# Tuning an antibody Fv against a flavin reductase-like protein

A loop proline, set among arginine-bearing strands, marked the site on the target, a flavin reductase-like domain-containing protein from Actinomycetes. The binder was an antibody Fv.

Target sequence: MPEGVRTQTKGAADAGPPPGPEEFRAVLSRLASGVVAVTGLDSEGRPAGLTVSSFVSVSLDPPLVSFCVARTSRTWPLLRAGGRVCVNILSEGQAADAARFAVRDADRFGGVRWRPSPAGLPVLDGGLAWLECTVREEHGAGDHDIVICHVDRLRGTGEAGPLVRFRGGYGRLEPSFD

Starting Fv: VH: EVQLVQSGPELKKPGASVKVSCKASGYGATHYVLNWVRQAPGQGLEWMGWIITATGQTTYADDFKGRFVFSLDTSVSTAYLQISSLKAEDTAVYYCERIGPDWNWGQGTLVTVSS VL: DIQVTQSPSSLSASVGDRVTITCITSTDISNFLNWYQQKPGKVPKLLISGASELEPGVPSRFSGSGSGTDFTLTISSLQPEDVATYYCLQLYDDPYTFGQGTKVEIK

Nothing here was measured: every structure and effect on binding is a presumably reasonable guess from a structure prediction model. Numbering runs sequentially along each chain, not by an antibody scheme. Binder residues carry VH or VL, and all others belong to the target.

In the starting model, VH met the target around E44 and from R113 to P116, while VL covered the loop proline, P118, and reached R115, R153 and R155. Each round was compared with the parent sequence, the best design up to that point.

## Round 1: VL G50W

The swap VL G50W, in CDR-L2, was predicted to impair binding severely. The glycine had only grazed R153, and with tryptophan the Fv could not be placed reliably. There was probably too little room for an indole ring. The starting design remained the parent sequence.

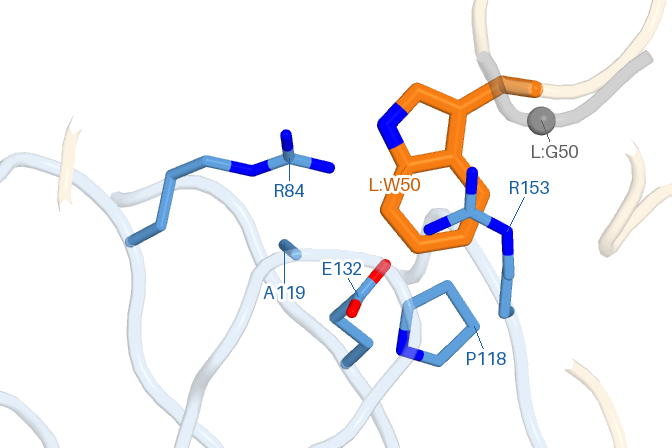
VL G50W laid onto the earlier pose, with the old residue gray, the new one orange and target R84, P118 and R153 blue. Each close-up shows one of several predicted models, with close polar atoms joined by dashes; the text goes by what most predictions agree on, which may be fewer bonds.

## Round 2: VH W50M, VL F32W, VL Y92D

Together, VH W50M, VL F32W and VL Y92D were strongly disfavored by the calculation and dropped. VH W50 in CDR-H2 had rested on R115 and P116, and VL F32 in CDR-L1 on P118, W130 and R153. In CDR-L3, VL Y92 had lain against R155 and hydrogen-bonded to it through its own backbone. Reshaping these aromatics may have spoiled the fit, but no dependable pose emerged to show how.

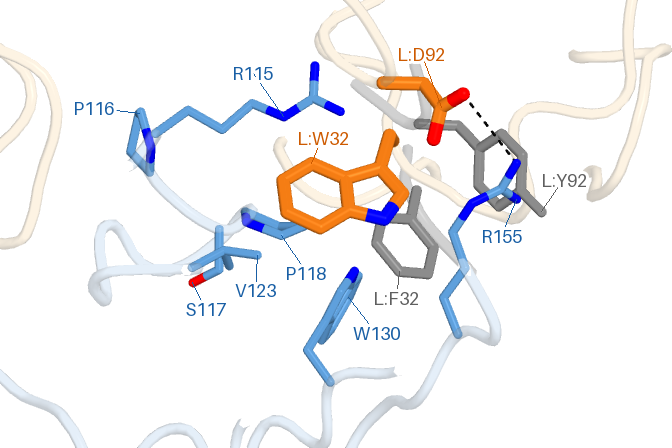
VL F32W and VL Y92D with target P118, W130 and R155.

## Round 3: VH H31Y, VH W50D, VL D93E

A variant with VH H31Y, VH W50D and VL D93E was predicted to bind far worse and was discarded. VH H31 in CDR-H1 had run along E44, G45 and R46, and VL D93 in CDR-L3 had formed a salt bridge with R155. The new complex was too uncertain to interpret. Removing the broad VH W50 ring from R115 and P116 was a suspect shared with round 2, though neither round isolated it.

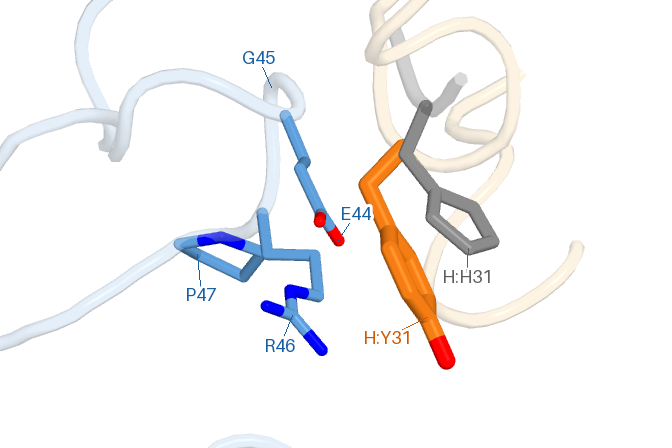
VH H31Y with target E44, G45, R46 and P47.

## Round 4: VH H31Y, VH V33T, VL D94E

Combining VH H31Y, VH V33T and VL D94E was predicted to improve binding greatly, giving a new parent sequence. VH Y31 kept the backbone hydrogen bond with E44 and the contacts with G45 and R46, and now also leaned on E44. Further along CDR-H1, VH T33 held P116 but left W114. VL E94 in CDR-L3 preserved the salt bridge with R115, while VL N31 stopped packing against R153.

A larger ring and a longer acid may have reached their partners more comfortably, but these modest changes did not fully explain so large a gain.

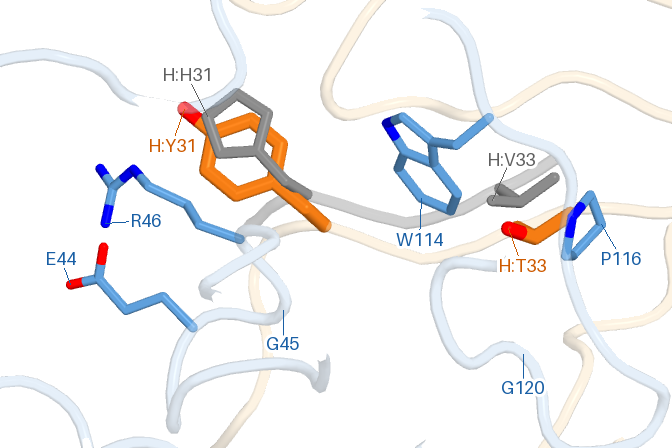
VH H31Y and VH V33T with target E44, R46, W114 and P116.

## Round 5: VH A29L, VH Q57R, VL N31R

With VH A29L, VH Q57R and VL N31R, the Fv was predicted to bind much worse, so the parent sequence stood. VH A29 in CDR-H1 had touched E44. VH Q57 in CDR-H2 and VL N31 in CDR-L1 had hydrogen-bonded to the backbones of W114 and D152, respectively. No convincing pose was found, perhaps because the added arginines faced an already arginine-rich surface.

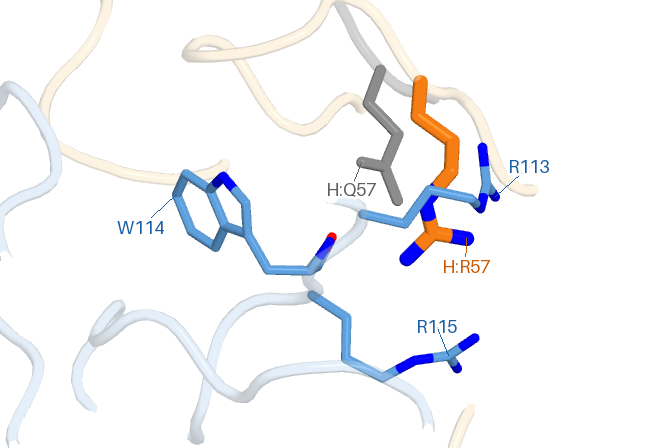
VH Q57R laid onto the earlier pose, with target R113, W114 and R115.

## Round 6: VH A54Y

VH A54Y, in CDR-H2, was favored by the calculation and joined the parent sequence. Alanine had scarcely reached P47, whereas tyrosine lay against both R46 and P47. A flat ring suits proline and the aliphatic stem of arginine, so the added coverage probably explained the gain. Elsewhere, VH T30 gained a hydrogen bond to E44, and VH Q57 lost its bond to the W114 backbone.

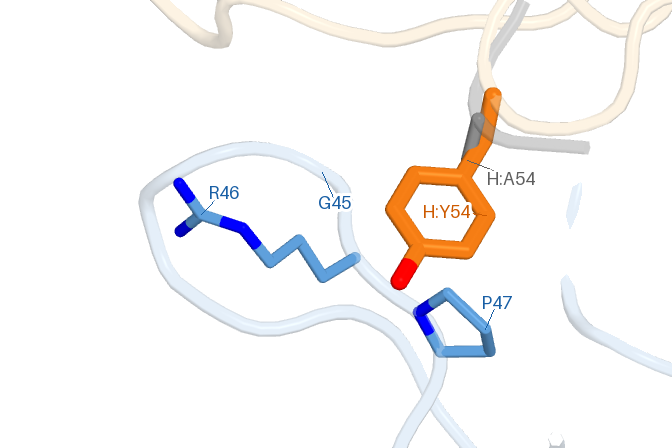
VH A54Y with target G45, R46 and P47.

## Round 7: VL S30V, VL N31T, VL D93M

The swaps VL S30V, VL N31T and VL D93M were predicted to impair binding and were not kept. VL position 30 in CDR-L1 had no lasting contact before or after. VL T31 gave up the hydrogen bond to D152 and only brushed R153, while VL M93 traded the R155 salt bridge for a glancing touch. VH Q57 regained R113 and W114, and VH I99 moved from A119 to P116, apparently without offsetting those polar losses.

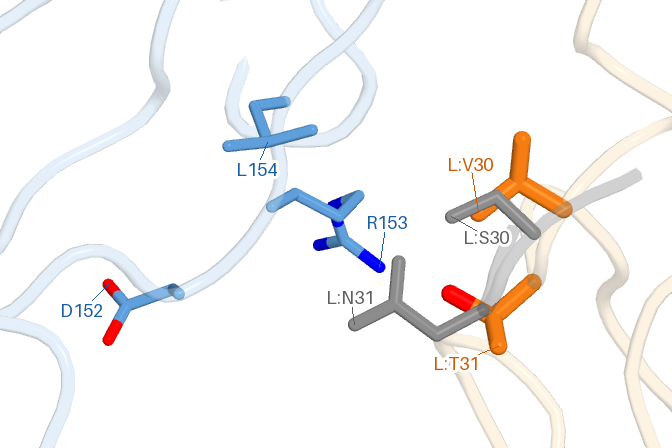
VL N31T and VL S30V with target D152, R153 and L154.

## Round 8: VH G100K, VL F32P, VL Y96F

VH G100K, VL F32P and VL Y96F were heavily disfavored by the calculation and set aside. In CDR-H3, VH K100 made fuller contact with A119 than glycine had, but brought positive charge close to R84. VL P32 retained P118 and R153 while losing W130 and L154. VL F96 in CDR-L3 lost a faint contact with P116. Charge repulsion and the missing aromatic ring were both plausible causes.

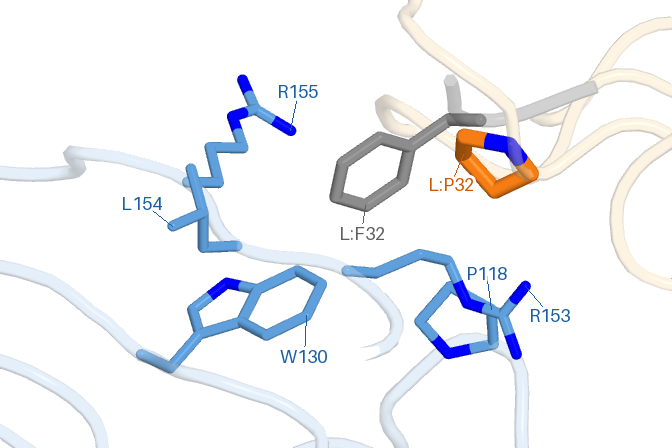
VL F32P with target P118, W130, R153 and L154.

## Round 9: VH Y32F, VH T53S, VL S49F

The Fv carrying VH Y32F, VH T53S and VL S49F was predicted to bind better and became the parent sequence. Neither VH position, in CDR-H1 and CDR-H2, engaged the target steadily before or after. In the framework, VL S49 had merely skimmed R153, but VL F49 nestled against R84, P118, A119 and R153.

Filling that space was the likeliest benefit, although the VH swaps could have acted indirectly. VH Y54 also reached F109 and VH Q57 recovered R113 and W114, while VH T30 lost its backbone bond with E44 and VH I99 left A119.

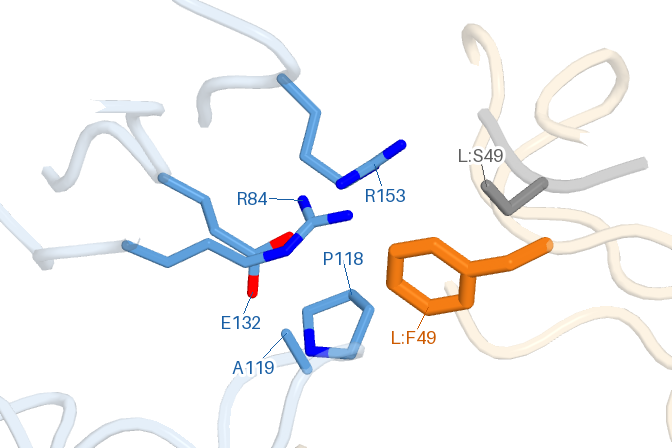
VL S49F with target R84, P118, A119 and R153.

## Round 10: VH Y27E, VH Y31L, VL F32M

Introducing VH Y27E, VH Y31L and VL F32M was predicted to impair binding, and none was retained. In CDR-H1, VH E27 lost the tyrosine's contact with S43, and VH L31 let go of E44, G45 and R46, although VH F32 picked up L41 and G45. VL M32 preserved P118, W130 and R153 but not R155. Flexible side chains seemed to cover these surfaces less well than rings.

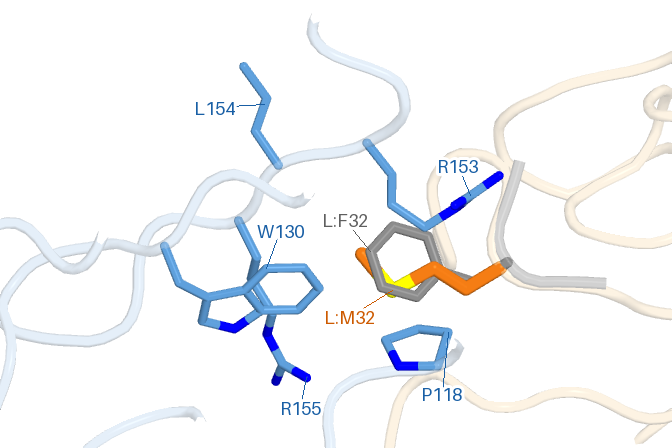
VL F32M with target P118, W130, R153 and R155.

## Round 11: VL D93G

On its own, VL D93G was strongly disfavored by the calculation, leaving the parent sequence unchanged. It removed the CDR-L3 carboxylate paired with R155, and the Fv no longer settled into a trustworthy pose. Methionine had also broken that bridge in round 7, with a milder result, so glycine may additionally have loosened the loop.

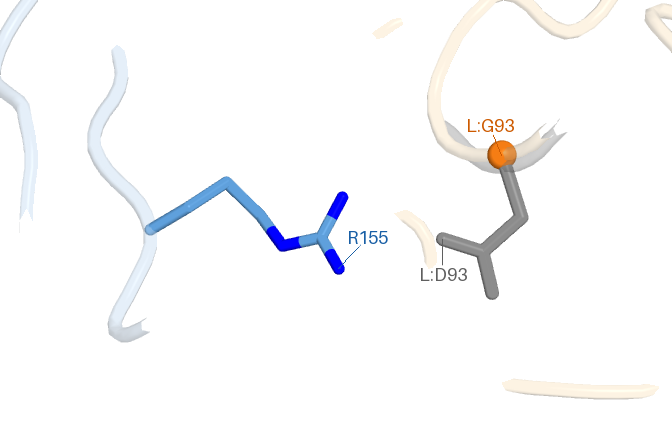
VL D93G laid onto the earlier pose, with target R155.

## Round 12: VL F32G, VL Y92K, VL Y96D

A design bearing VL F32G, VL Y92K and VL Y96D was predicted to bind far worse and went no further. Glycine deleted the ring that had covered P118, W130, R153 and R155. Lysine put a positive charge where tyrosine had packed against and hydrogen-bonded to R155, while VL Y96 had hardly touched P116. Lost packing and repulsion were reasonable guesses, since the new pose was unresolved.

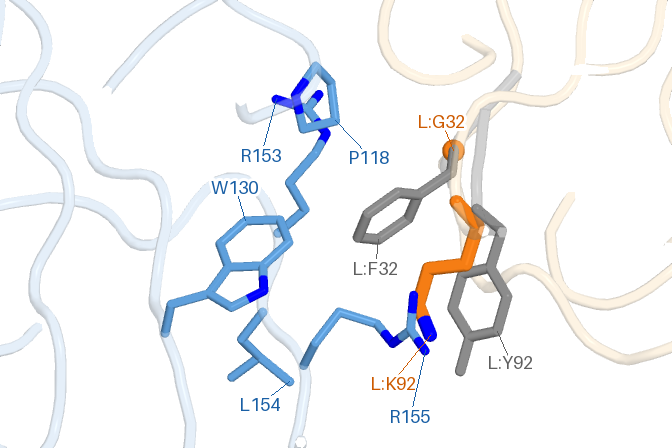
VL F32G and VL Y92K laid onto the earlier pose, with target P118, W130 and R155.

## Round 13: VH G28T, VH Y31I, VL L91M

VH G28T, VH Y31I and VL L91M were predicted to impair binding sharply and were left out. The Fv shifted on the target. VH T28 lost the glycine's light touch on S43 through G45, and VH I31 left E44 through R46 and only grazed W114. VL M91 in CDR-L3 lost the leucine's contact with P118. Beta-branched residues may have disturbed CDR-H1, though the shift made it hard to assign blame.

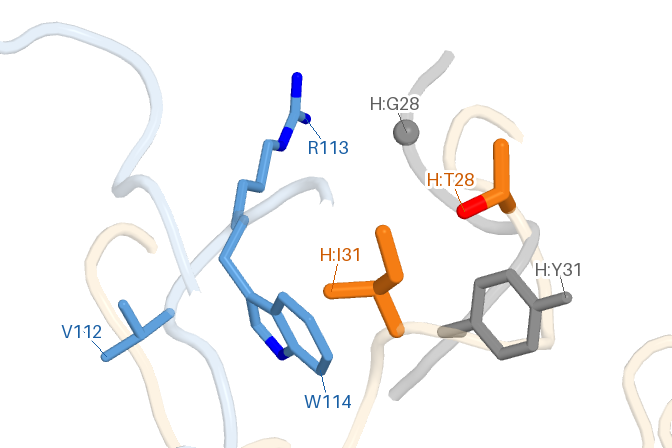
VH Y31I and VH G28T, with the old binder laid onto the new pose, and target V112, R113 and W114.

## Round 14: VH Y27S, VH T33Y, VL F32E

After the swaps VH Y27S, VH T33Y and VL F32E, the Fv was predicted to bind much worse, and the parent sequence was kept. The original residues had contacted S43, P116 and the P118–W130 patch, respectively, and the variant had no credible placement. Tyrosine may have crowded P116. Glutamate was probably a poor cover for proline and tryptophan, despite the nearby arginines.

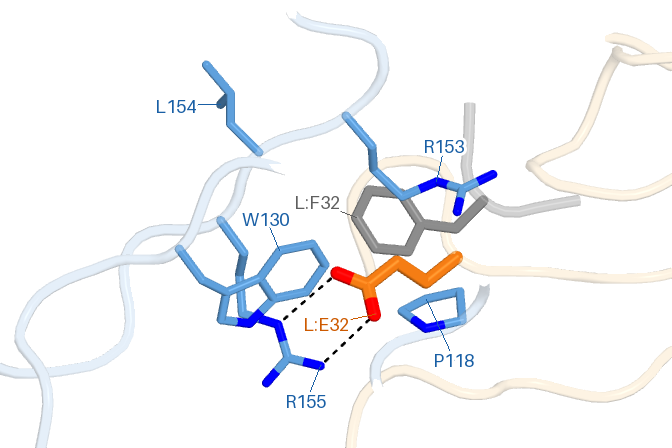
VL F32E with target P118, W130, R153 and R155.

## Round 15: VH G28T, VL N31Y, VL L91W

The set VH G28T, VL N31Y and VL L91W was disfavored by the calculation by a wide margin and dropped. VH G28 had sat lightly beside the E44 loop, VL N31 had hydrogen-bonded to R153 and the D152 backbone, and VL L91 had rested on P118. The bulkier replacements may not have fitted, but the pose was too doubtful to tell.

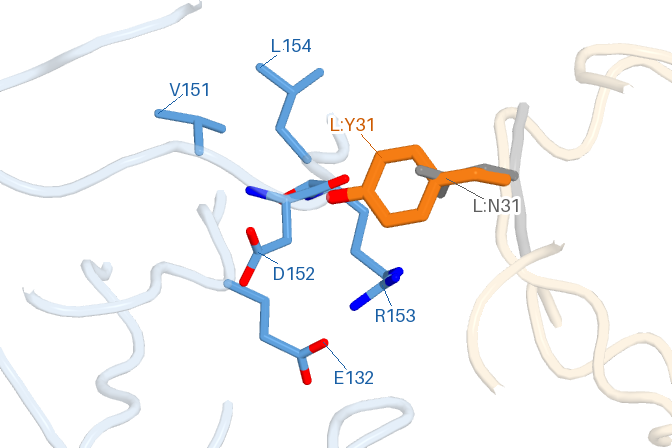
VL N31Y laid onto the earlier pose, with target E132, D152 and R153.

## Round 16: VH Y31G, VH S53T, VL F49S

VH Y31G, with the reversions VH S53T and VL F49S, was predicted to impair binding greatly and was not adopted. VH G31 kept only a trace of contact with G45, and VL S49 a trace with R153, while VH position 53 stayed off the target. The salt bridge from VL E53 to R84 and the hydrogen bond from VL N31 to R153 also disappeared. Stripping a ring from each chain probably accounted for the decline.

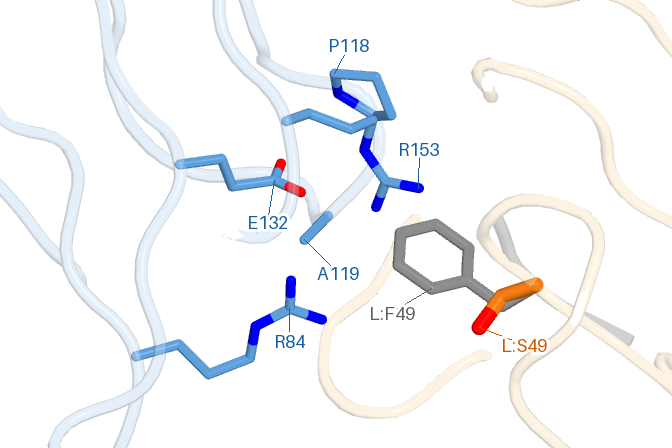
VL F49S with target R84, P118, A119 and R153.

## The final design

The best design came from round 9 and was predicted to bind far better than the start, with a confidently modelled interface. It carried VH H31Y, VH Y32F, VH V33T, VH T53S, VH A54Y, VL S49F and VL D94E.

Final Fv: VH: EVQLVQSGPELKKPGASVKVSCKASGYGATYFTLNWVRQAPGQGLEWMGWIISYTGQTTYADDFKGRFVFSLDTSVSTAYLQISSLKAEDTAVYYCERIGPDWNWGQGTLVTVSS VL: DIQVTQSPSSLSASVGDRVTITCITSTDISNFLNWYQQKPGKVPKLLIFGASELEPGVPSRFSGSGSGTDFTLTISSLQPEDVATYYCLQLYDEPYTFGQGTKVEIK

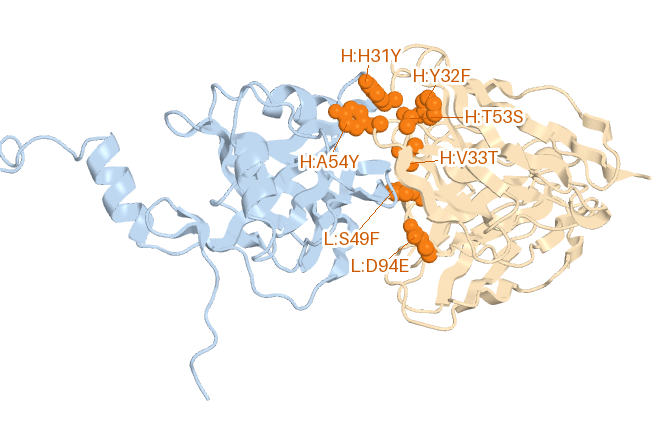
The whole final complex, with the target pale blue, the binder pale orange and side chains that differ from the start as orange spheres.

## What this target wants

The predictions favored aromatic rings over the target's prolines and arginine stems: VL F32 and VL F49 around P118 and R153, VH W50 on R115 and P116, VL Y92 on R155, and VH Y31 and VH Y54 along E44 through P47. Of these, only VH Y54 was tested alone. Smaller side chains, VH T33 and VL L91, completed the packing on P116 and P118.

They also favored acids facing arginines, especially VL D93 opposite R155, along with VL E94 opposite R115 and VL E53 opposite R84. The amides VL N31 and VH Q57 suited the target backbone at D152 and W114.

The predictions argued against tryptophan at VL 50 and glycine at VL 93. Less certainly, because the swaps came in groups, they disfavored removing interface rings, even for acids, adding large rings at VH 33 or VL 91, and bringing lysine or arginine to this arginine-rich site.